The surface that this minibinder covered on its target, a phage tail assembly protein from Cyanobacteriota, was a patch of short helices and loops, with aromatic and aliphatic side chains bordered by charged ones. The 86-residue binder met it with the first two of its three helices. All structures and binding effects described here were computed, and none were measured.

Target sequence: MDYTEFEFILPKGLVDRSGDIHRQGMMRLATGNDEILVQKDPRVRADPYYRILVNLSQVITHLGTLSSVTPQLLEQLFLIDLVYLQGFLNHINQQNGRLSPQGEF

Starting binder: SEEEEASPFLALMARILRRSVRKLRRIIEENDDMDEDDYRYYLRRVAQIRESIEEAGLEDDLEEELETLDEIQEYLEEALAEAEAQ

Predicted starting complex, target first:
Amino acid sequence: MDYTEFEFILPKGLVDRSGDIHRQGMMRLATGNDEILVQKDPRVRADPYYRILVNLSQVITHLGTLSSVTPQLLEQLFLIDLVYLQGFLNHINQQNGRLSPQGEF
Amino acid sequence: SEEEEASPFLALMARILRRSVRKLRRIIEENDDMDEDDYRYYLRRVAQIRESIEEAGLEDDLEEELETLDEIQEYLEEALAEAEAQ
């Protein structure tokens, strides 16, 4: 429905299996449905850390040339990059949170 | 009271890093079929986690995890050297 995306640049970058570094990516706004799906994930119930990865994997639409952003891929991030992404998501949601779930038609 | 502000954030970071080390150890222990590229990849993972621990200032809190990383690194370096001699 809403295709608004926000560009981010990771402090260090994801180093993939080939050694290539991916720093630039795009993130969409989180929705109420995203939160419902996160809460239902059995891995999230077992470990709050995994919640961070699932949340981010749902809203990151691509990272560098990688279009399939999974929680497993995000486990390869430097800690500073993960903290950065969570802060970035919080920021765009705060600026747009009351508009995203209800304001778009 | 001052400890409360730093403690929850640092505890989360420590938990993240501790889980990363535990998962890496499990992968290494359960994977009997690694090649040179795998050894190089996991050595990079070791270096990345160690760097994250140091940047967070958590060396004392995660001393056991650093020892585990040392053990993993030594294993991987020996395995890589043996594979390269083939």

At the start, binder helix 1 lay against the target's Tyr49 and Leu79 and made salt bridges to its Asp47 and Glu75. Helix 2 covered target Phe78 and paired acidic side chains with target Lys12 and Arg17. Each design was built on, and compared with, the best one so far, the incumbent.

## Design 1

With R18A/L24I/R45A, predicted affinity fell sharply. No reliable complex emerged, so the new contacts were unknown. Of the three original residues, only Arg45 had touched the target steadily, at Gln76. Losing that contact may have mattered, though the other mutations could have disturbed the binder's own fold.

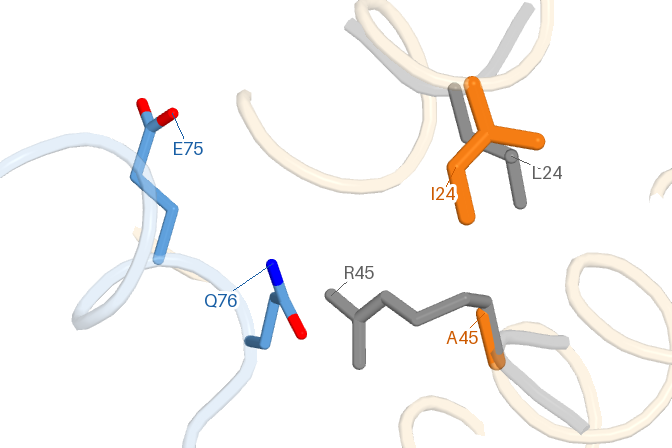
R45A and L24I, overlaid on the earlier pose near target Glu75 and Gln76, with old side chains gray, new ones orange and target residues blue. Only one of the repeated predictions is pictured each time, with dashes for its possible hydrogen bonds; the text counts only contacts that most of the models share.

## Design 2

K23I/S52D raised predicted affinity and became the incumbent. Binder Asp52 kept serine's hydrogen bond to the backbone of target Leu79 and added packing against both Phe78 and Leu79. Ile23 gave up a salt bridge to target Glu75, which made the aspartate the likelier source of the gain.

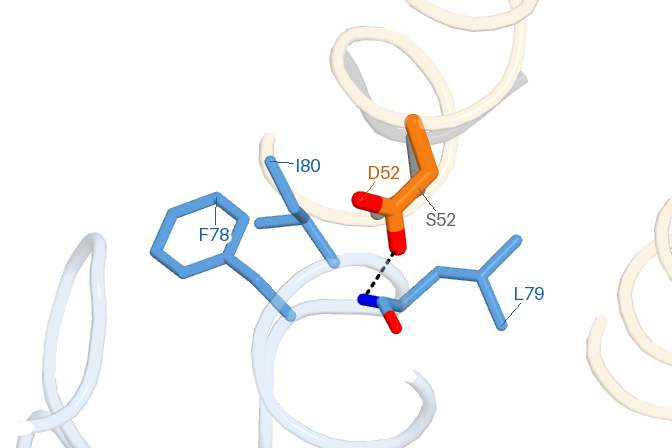
S52D beside target Phe78, Leu79 and Ile80.

## Design 3

Predicted affinity dropped steeply for L12Y/R45N/Q48W, and the binder could not be placed with confidence. In the incumbent, Gln48 had rested on target Phe78, and Arg45 had hydrogen-bonded to the backbone of target Glu75. Tryptophan may have been too bulky, or asparagine too short.

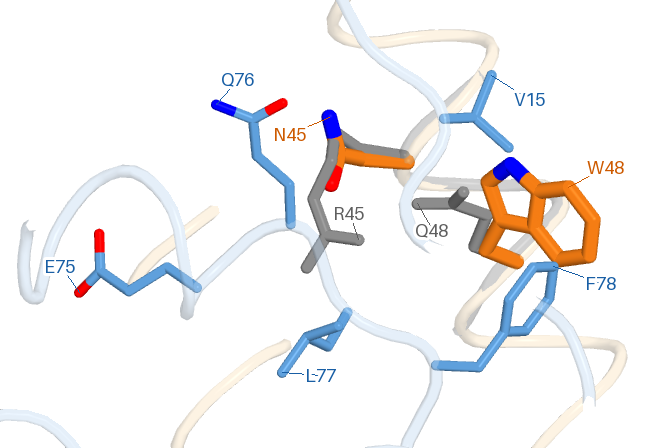
Q48W and R45N, overlaid on the earlier pose near target Val15, Glu75, Gln76 and Phe78.

## Design 4

L12I/E51Q/E55D lowered predicted affinity. Binder Glu51 had paired with target Lys12 and leaned on Phe78, whereas neutral Gln51 only grazed the lysine. Asp55 kept its own bridge to that lysine, and Ile12 reached target Phe105, apparently without making up the loss.

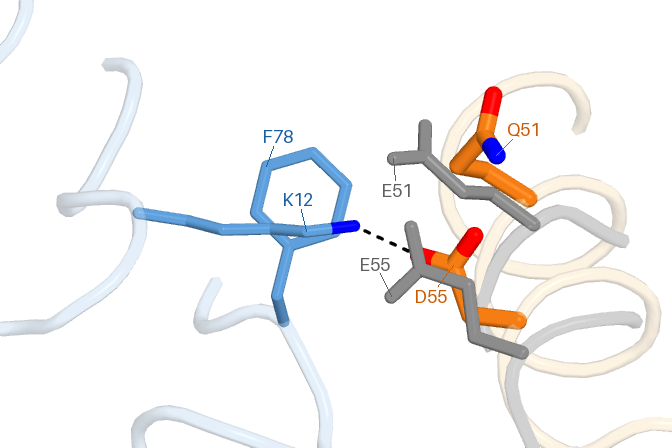
E51Q and E55D with target Lys12 and Phe78.

## Design 5

F9M/I23K/Y39F brought a rise in predicted affinity and was carried forward. Binder residue 9 moved from target Val83 to Phe105, and the restored Lys23 recovered its salt bridge to target Glu75. Phe39 stayed off the interface, while binder Gln48 gained a hydrogen bond to the backbone of target Gln76. No single mutation could be credited.

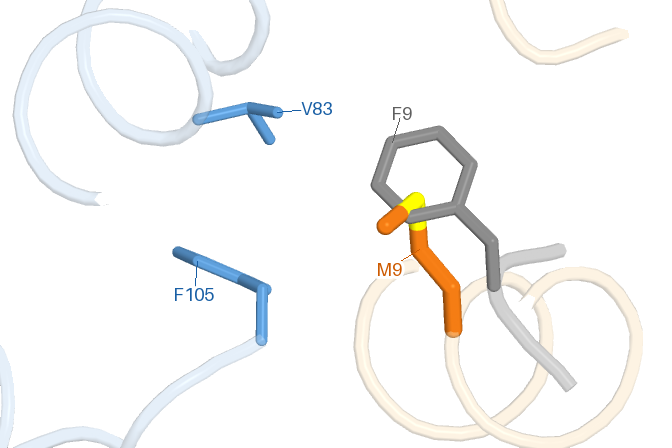
F9M with target Val83 and Phe105.

## Design 6

After I16A/R45Q, predicted affinity fell a long way. Binder Ile16 had spanned target Tyr49, Leu79 and Phe105, but alanine reached only the tyrosine, probably leaving a hydrophobic gap. Residue 45 made only glancing contact before and after. A new salt bridge from binder Arg19 to target Glu75 did not rescue the design.

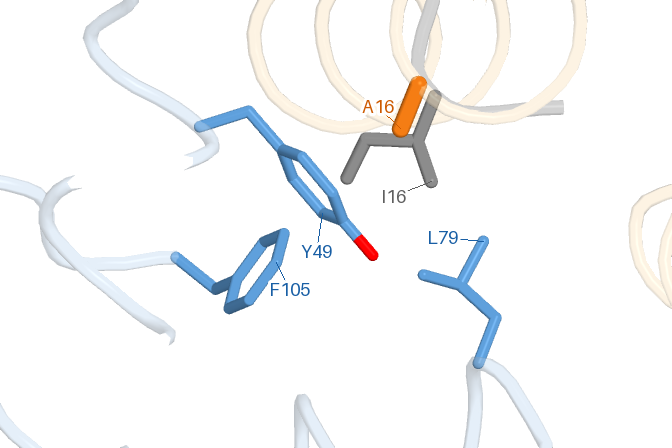
I16A with target Tyr49, Leu79 and Phe105.

## Design 7

M13L/Q48M/E51R sent predicted affinity far down. Leu13 still sat on target Leu79, but the nonpolar side chain of Met48, lying against target Val15 and Phe78, lost glutamine's hydrogen bonds to the Gln76 and Leu77 backbone. Arg51 also put a positive charge beside target Lys12, presumably turning attraction into repulsion.

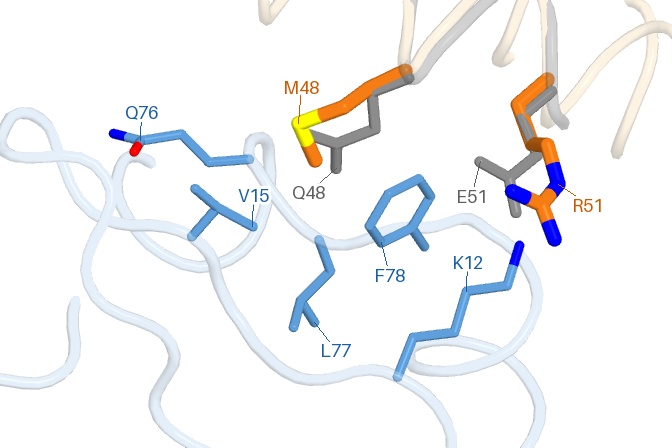
Q48M and E51R among target Lys12, Val15, Gln76, Leu77 and Phe78.

## Design 8

For K23S/Q48T/E55D, the fall in predicted affinity was large. Ser23 lost the salt bridge to target Glu75. Thr48 still touched target Phe78 but made neither backbone hydrogen bond, probably for lack of reach. Asp55 remained paired with target Lys12.

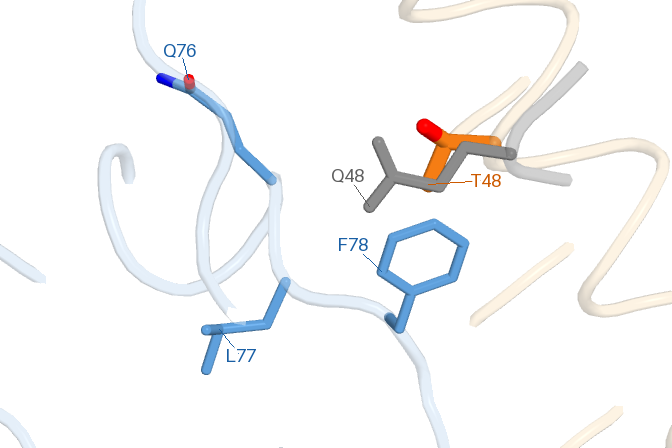
Q48T with target Gln76, Leu77 and Phe78.

## Design 9

L17R/R45K cut predicted affinity heavily. The binder's new Arg17 stayed on target Leu79 and added hydrogen bonds to the Glu75 and Leu77 backbone, while Lys45 made no lasting contact. The binder also shifted, taking its Met9 and Leu12 off target Phe105 and its Ile16 off target Tyr49. Bringing a charge onto a hydrophobic patch may have cost more than the new bonds returned.

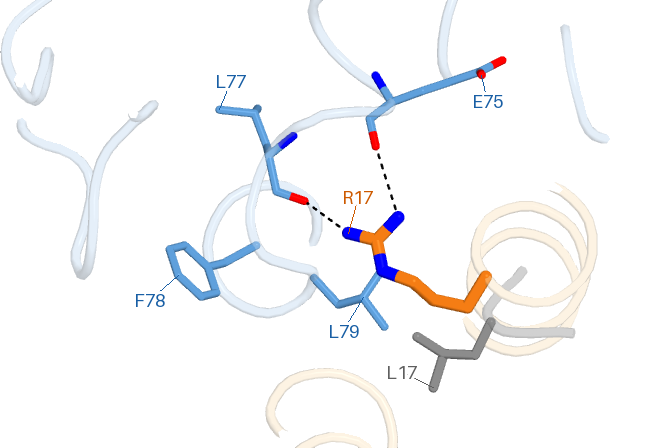
L17R with target Glu75, Leu77, Phe78 and Leu79.

## Design 10

Predicted affinity fell with D52N/A79Q. Binder Asn52 hydrogen-bonded to the backbone of target Leu77 and Leu79 but no longer packed against the latter. The pose moved, and binder Ile16 left target Tyr49 and Leu79. The binder's Gln79, in helix 3, had no steady partner on the target, so suspicion rested mainly on the asparagine.

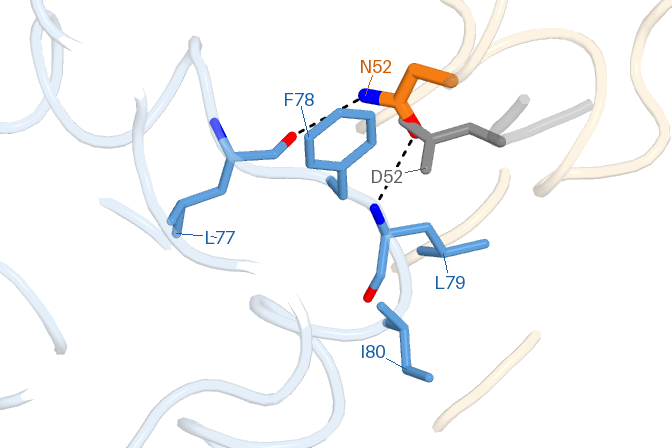
D52N with target Leu77, Phe78, Leu79 and Ile80.

## Design 11

R15V/D38Q/Q48H reduced predicted affinity. Val15 lost arginine's contact with target Pro48, and Gln38 lost the salt bridge to target Arg17. His48 lay against target Val15 and Phe78 without glutamine's backbone bonds, and binder Ile16 slipped off target Phe105. Any of these losses could have contributed.

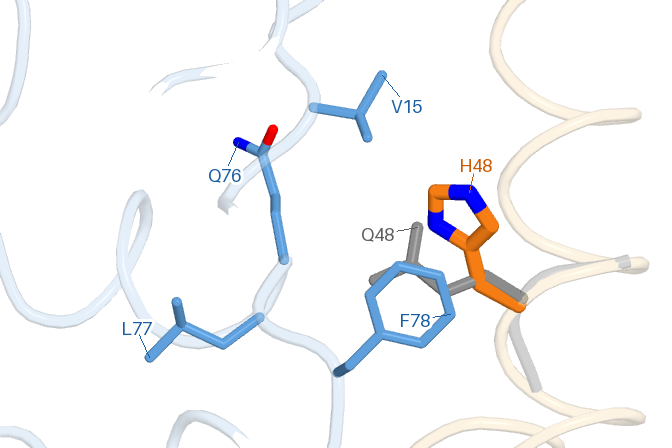
Q48H with target Val15, Gln76, Leu77 and Phe78.

## Design 12

With L10V/F39Y/D52N, predicted affinity went down. Binder residues 10 and 39 had no steady target contacts in either form. Asn52 again exchanged packing on target Leu79 for a backbone bond to Leu77, and again the binder shifted. Seeing this twice, with different accompanying mutations, suggested that aspartate seated helix 2 better than its neutral counterpart.

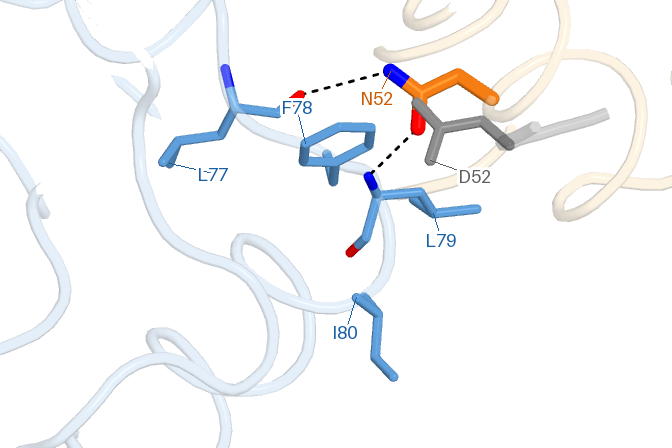
D52N beside the target stretch from Leu77 to Ile80.

## Design 13

L12V/K23Y/R45L produced a steep fall in predicted affinity and left no trustworthy pose. The replaced residues had supplied packing on target Phe105, a salt bridge to Glu75 and light contact around Gln76, respectively. Removing two positive charges near the target's Glu75 may have hurt, but there were no new contacts to check this against.

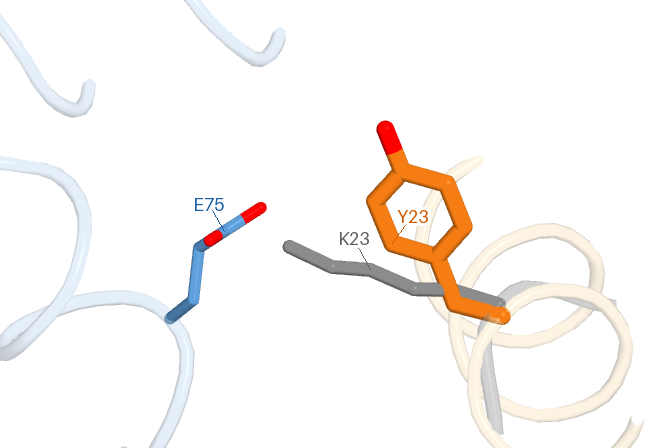
K23Y, overlaid on the earlier pose near target Glu75.

## Design 14

Predicted affinity plunged with I16D/R19S/D52M, and the binding geometry was unresolved. The mutations put a charge at the binder's hydrophobic position 16, removed the arginine paired with target Asp47, and replaced the aspartate bonded to the backbone of target Leu79. Each was a plausible cause.

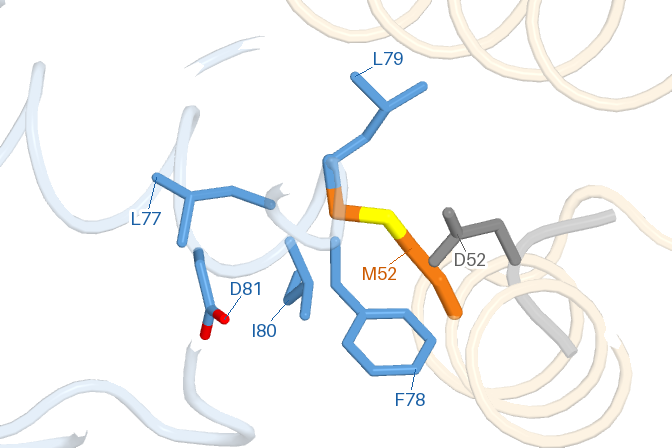
D52M, overlaid on the earlier pose beside target Leu77 through Asp81.

## Design 15

L17I/K23R/R44A led to a fall in predicted affinity. The two conservative swaps preserved their contacts with target Leu79 and Glu75, but Ala44 could not keep arginine's hydrogen bond to the backbone of target Arg17. Helix 1 contacts also changed, with Leu12 gaining target Tyr49 and Ile52 and binder Ile16 losing target Phe105, so the missing bond was only one candidate explanation.

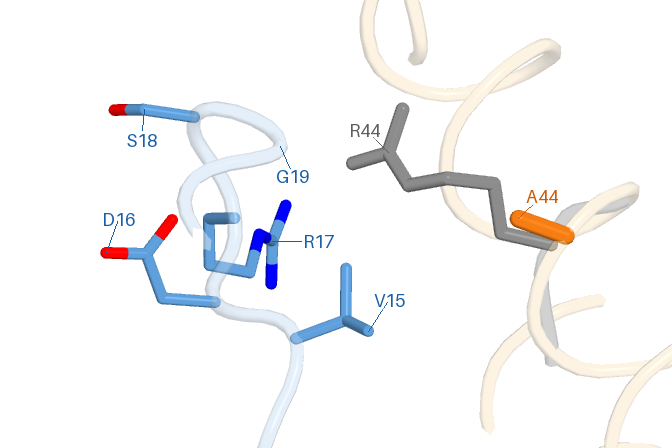
R44A beside the target stretch from Val15 to Gly19, including Arg17.

## Design 16

Under R15K/L17Q/D38S, predicted affinity declined. Ser38 held target Arg17 with a hydrogen bond in place of a salt bridge, probably a weaker link. Lys15 moved from target Pro48 to Tyr49. Target Leu79 now met the polar Gln17 and lost binder Ile16, which likely left it with poorer hydrophobic cover.

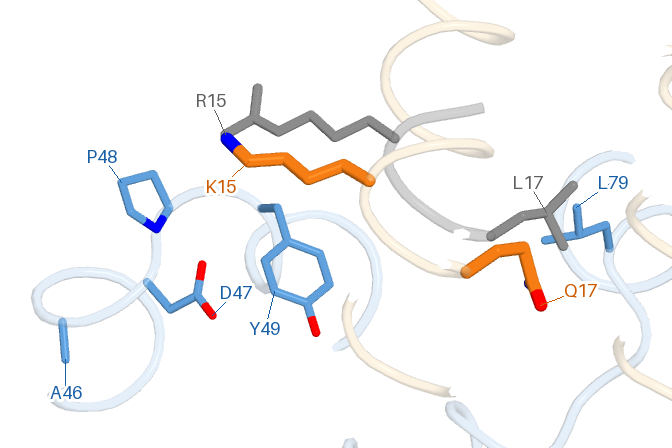
R15K and L17Q with target Asp47, Pro48, Tyr49 and Leu79.

## Design 17

Predicted affinity rose with E3S/L10T/L58F, which became the incumbent. None of these positions touched the target steadily before or after, so direct contacts did not explain the gain. The effect may have come through the seating of helix 1: its Pro8 gained target Tyr49, and its Met9 left target Phe105 for Ile52 and Leu82. Binder Leu12 also left that phenylalanine, and binder Ile16 left the tyrosine.

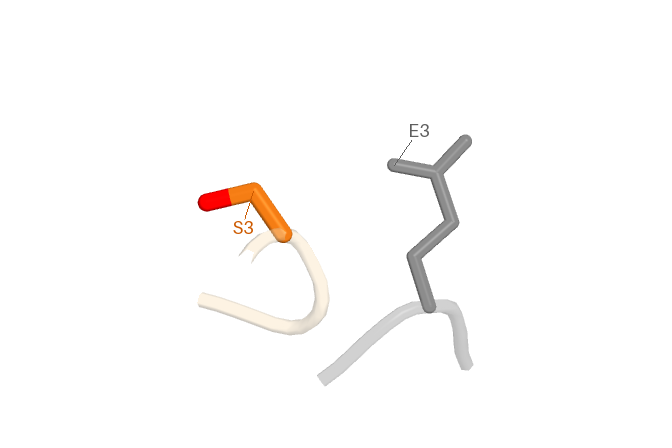
E3S, with the old binder overlaid on the new pose and no target residue near enough to draw.

## Design 18

M13Q/A14L/E64D left predicted affinity about level and was not kept. Gln13 lay on target Leu79 as methionine had, suggesting that a polar side chain of similar length could serve there. Binder residues 14 and 64 stayed off the interface, and Ile16 lost contact with target Glu75 and Leu79 at no evident net cost.

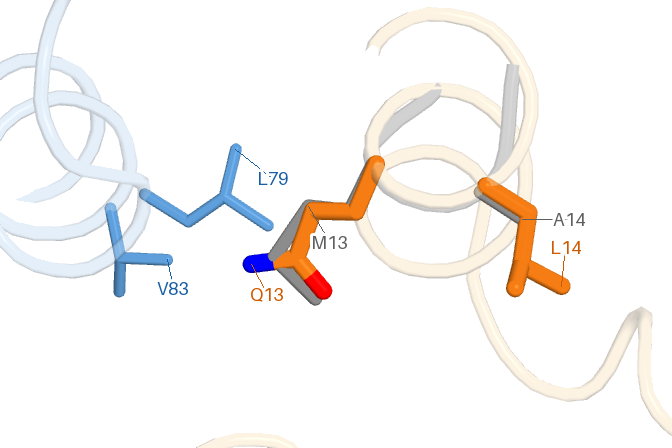
M13Q and A14L with target Leu79 and Val83.

## Design 19

With Y42I/Q48H/E51G, predicted affinity was essentially unchanged, and the incumbent stayed. Gly51 gave up target Lys12 and Phe78, and Ile42 lost a faint contact with target Arg17. This time His48 both packed against target Leu77 and Phe78 and hydrogen-bonded to their backbone, while binder Arg45 bonded to the backbone of target Gln76. These gains may have offset the losses.

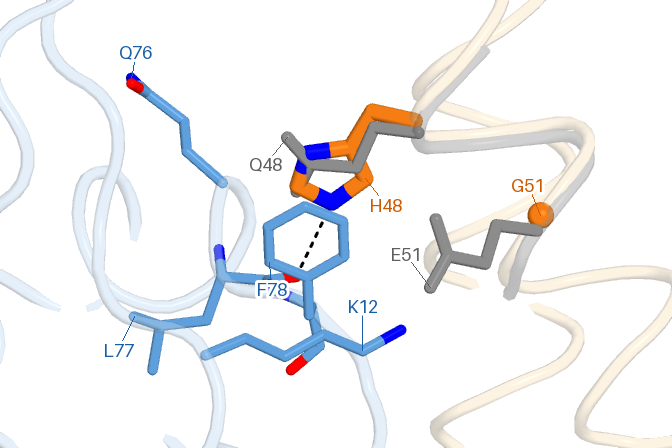
Q48H and E51G with target Lys12, Gln76, Leu77 and Phe78.

## What the predictions favored

Design 17 was the best overall, with predicted affinity far above that of the starting binder. It carried E3S/F9M/L10T/Y39F/S52D/L58F, position 23 having returned to lysine.

Final binder: SESEEASPMTALMARILRRSVRKLRRIIEENDDMDEDDFRYYLRRVAQIREDIEEAGFEDDLEEELETLDEIQEYLEEALAEAEAQ

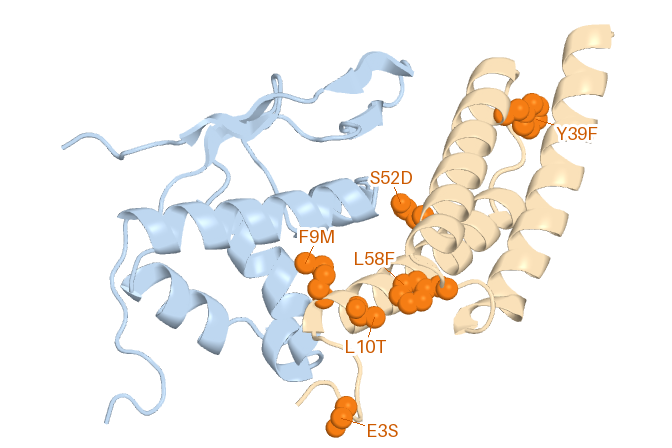
The final complex, with the target pale blue, the binder pale orange and side chains that differ from the start as orange spheres.

On helix 1, the predictions favored a hydrophobic face with enough bulk to cover the target's helices. In the final model, Met9 lay on target Ile52, Leu82, Val83 and Gln86, and Leu12 on target Tyr49, Ile52 and Leu53. Binder Met13, Ile16 and Leu17 surrounded target Leu79, with glutamine tolerated at position 13. Beside them, the positive Arg15 and Arg19 paired with target Asp47 and Glu75.

On helix 2, they favored polar side chains that could pack against target Phe78 while hydrogen-bonding to the nearby backbone: aspartate at 52, and glutamine at 48, or histidine when it made such bonds. Acidic residues at 38, 51 and 55 matched target Arg17 and Lys12, although Glu51 was dispensable in one combination. Binder Tyr41 and Arg44 held the target's Arg17 through packing and a backbone bond.

The changes to avoid, all inferred from combined mutations, were a small or charged residue at binder position 16, a polar or charged one at 17, asparagine at 52, a positive charge facing target Lys12, and side chains at 48 that gave up the backbone bonds. Binder Arg45 also looked worth keeping: its contacts were modest, yet predicted affinity fell sharply in every design that replaced it.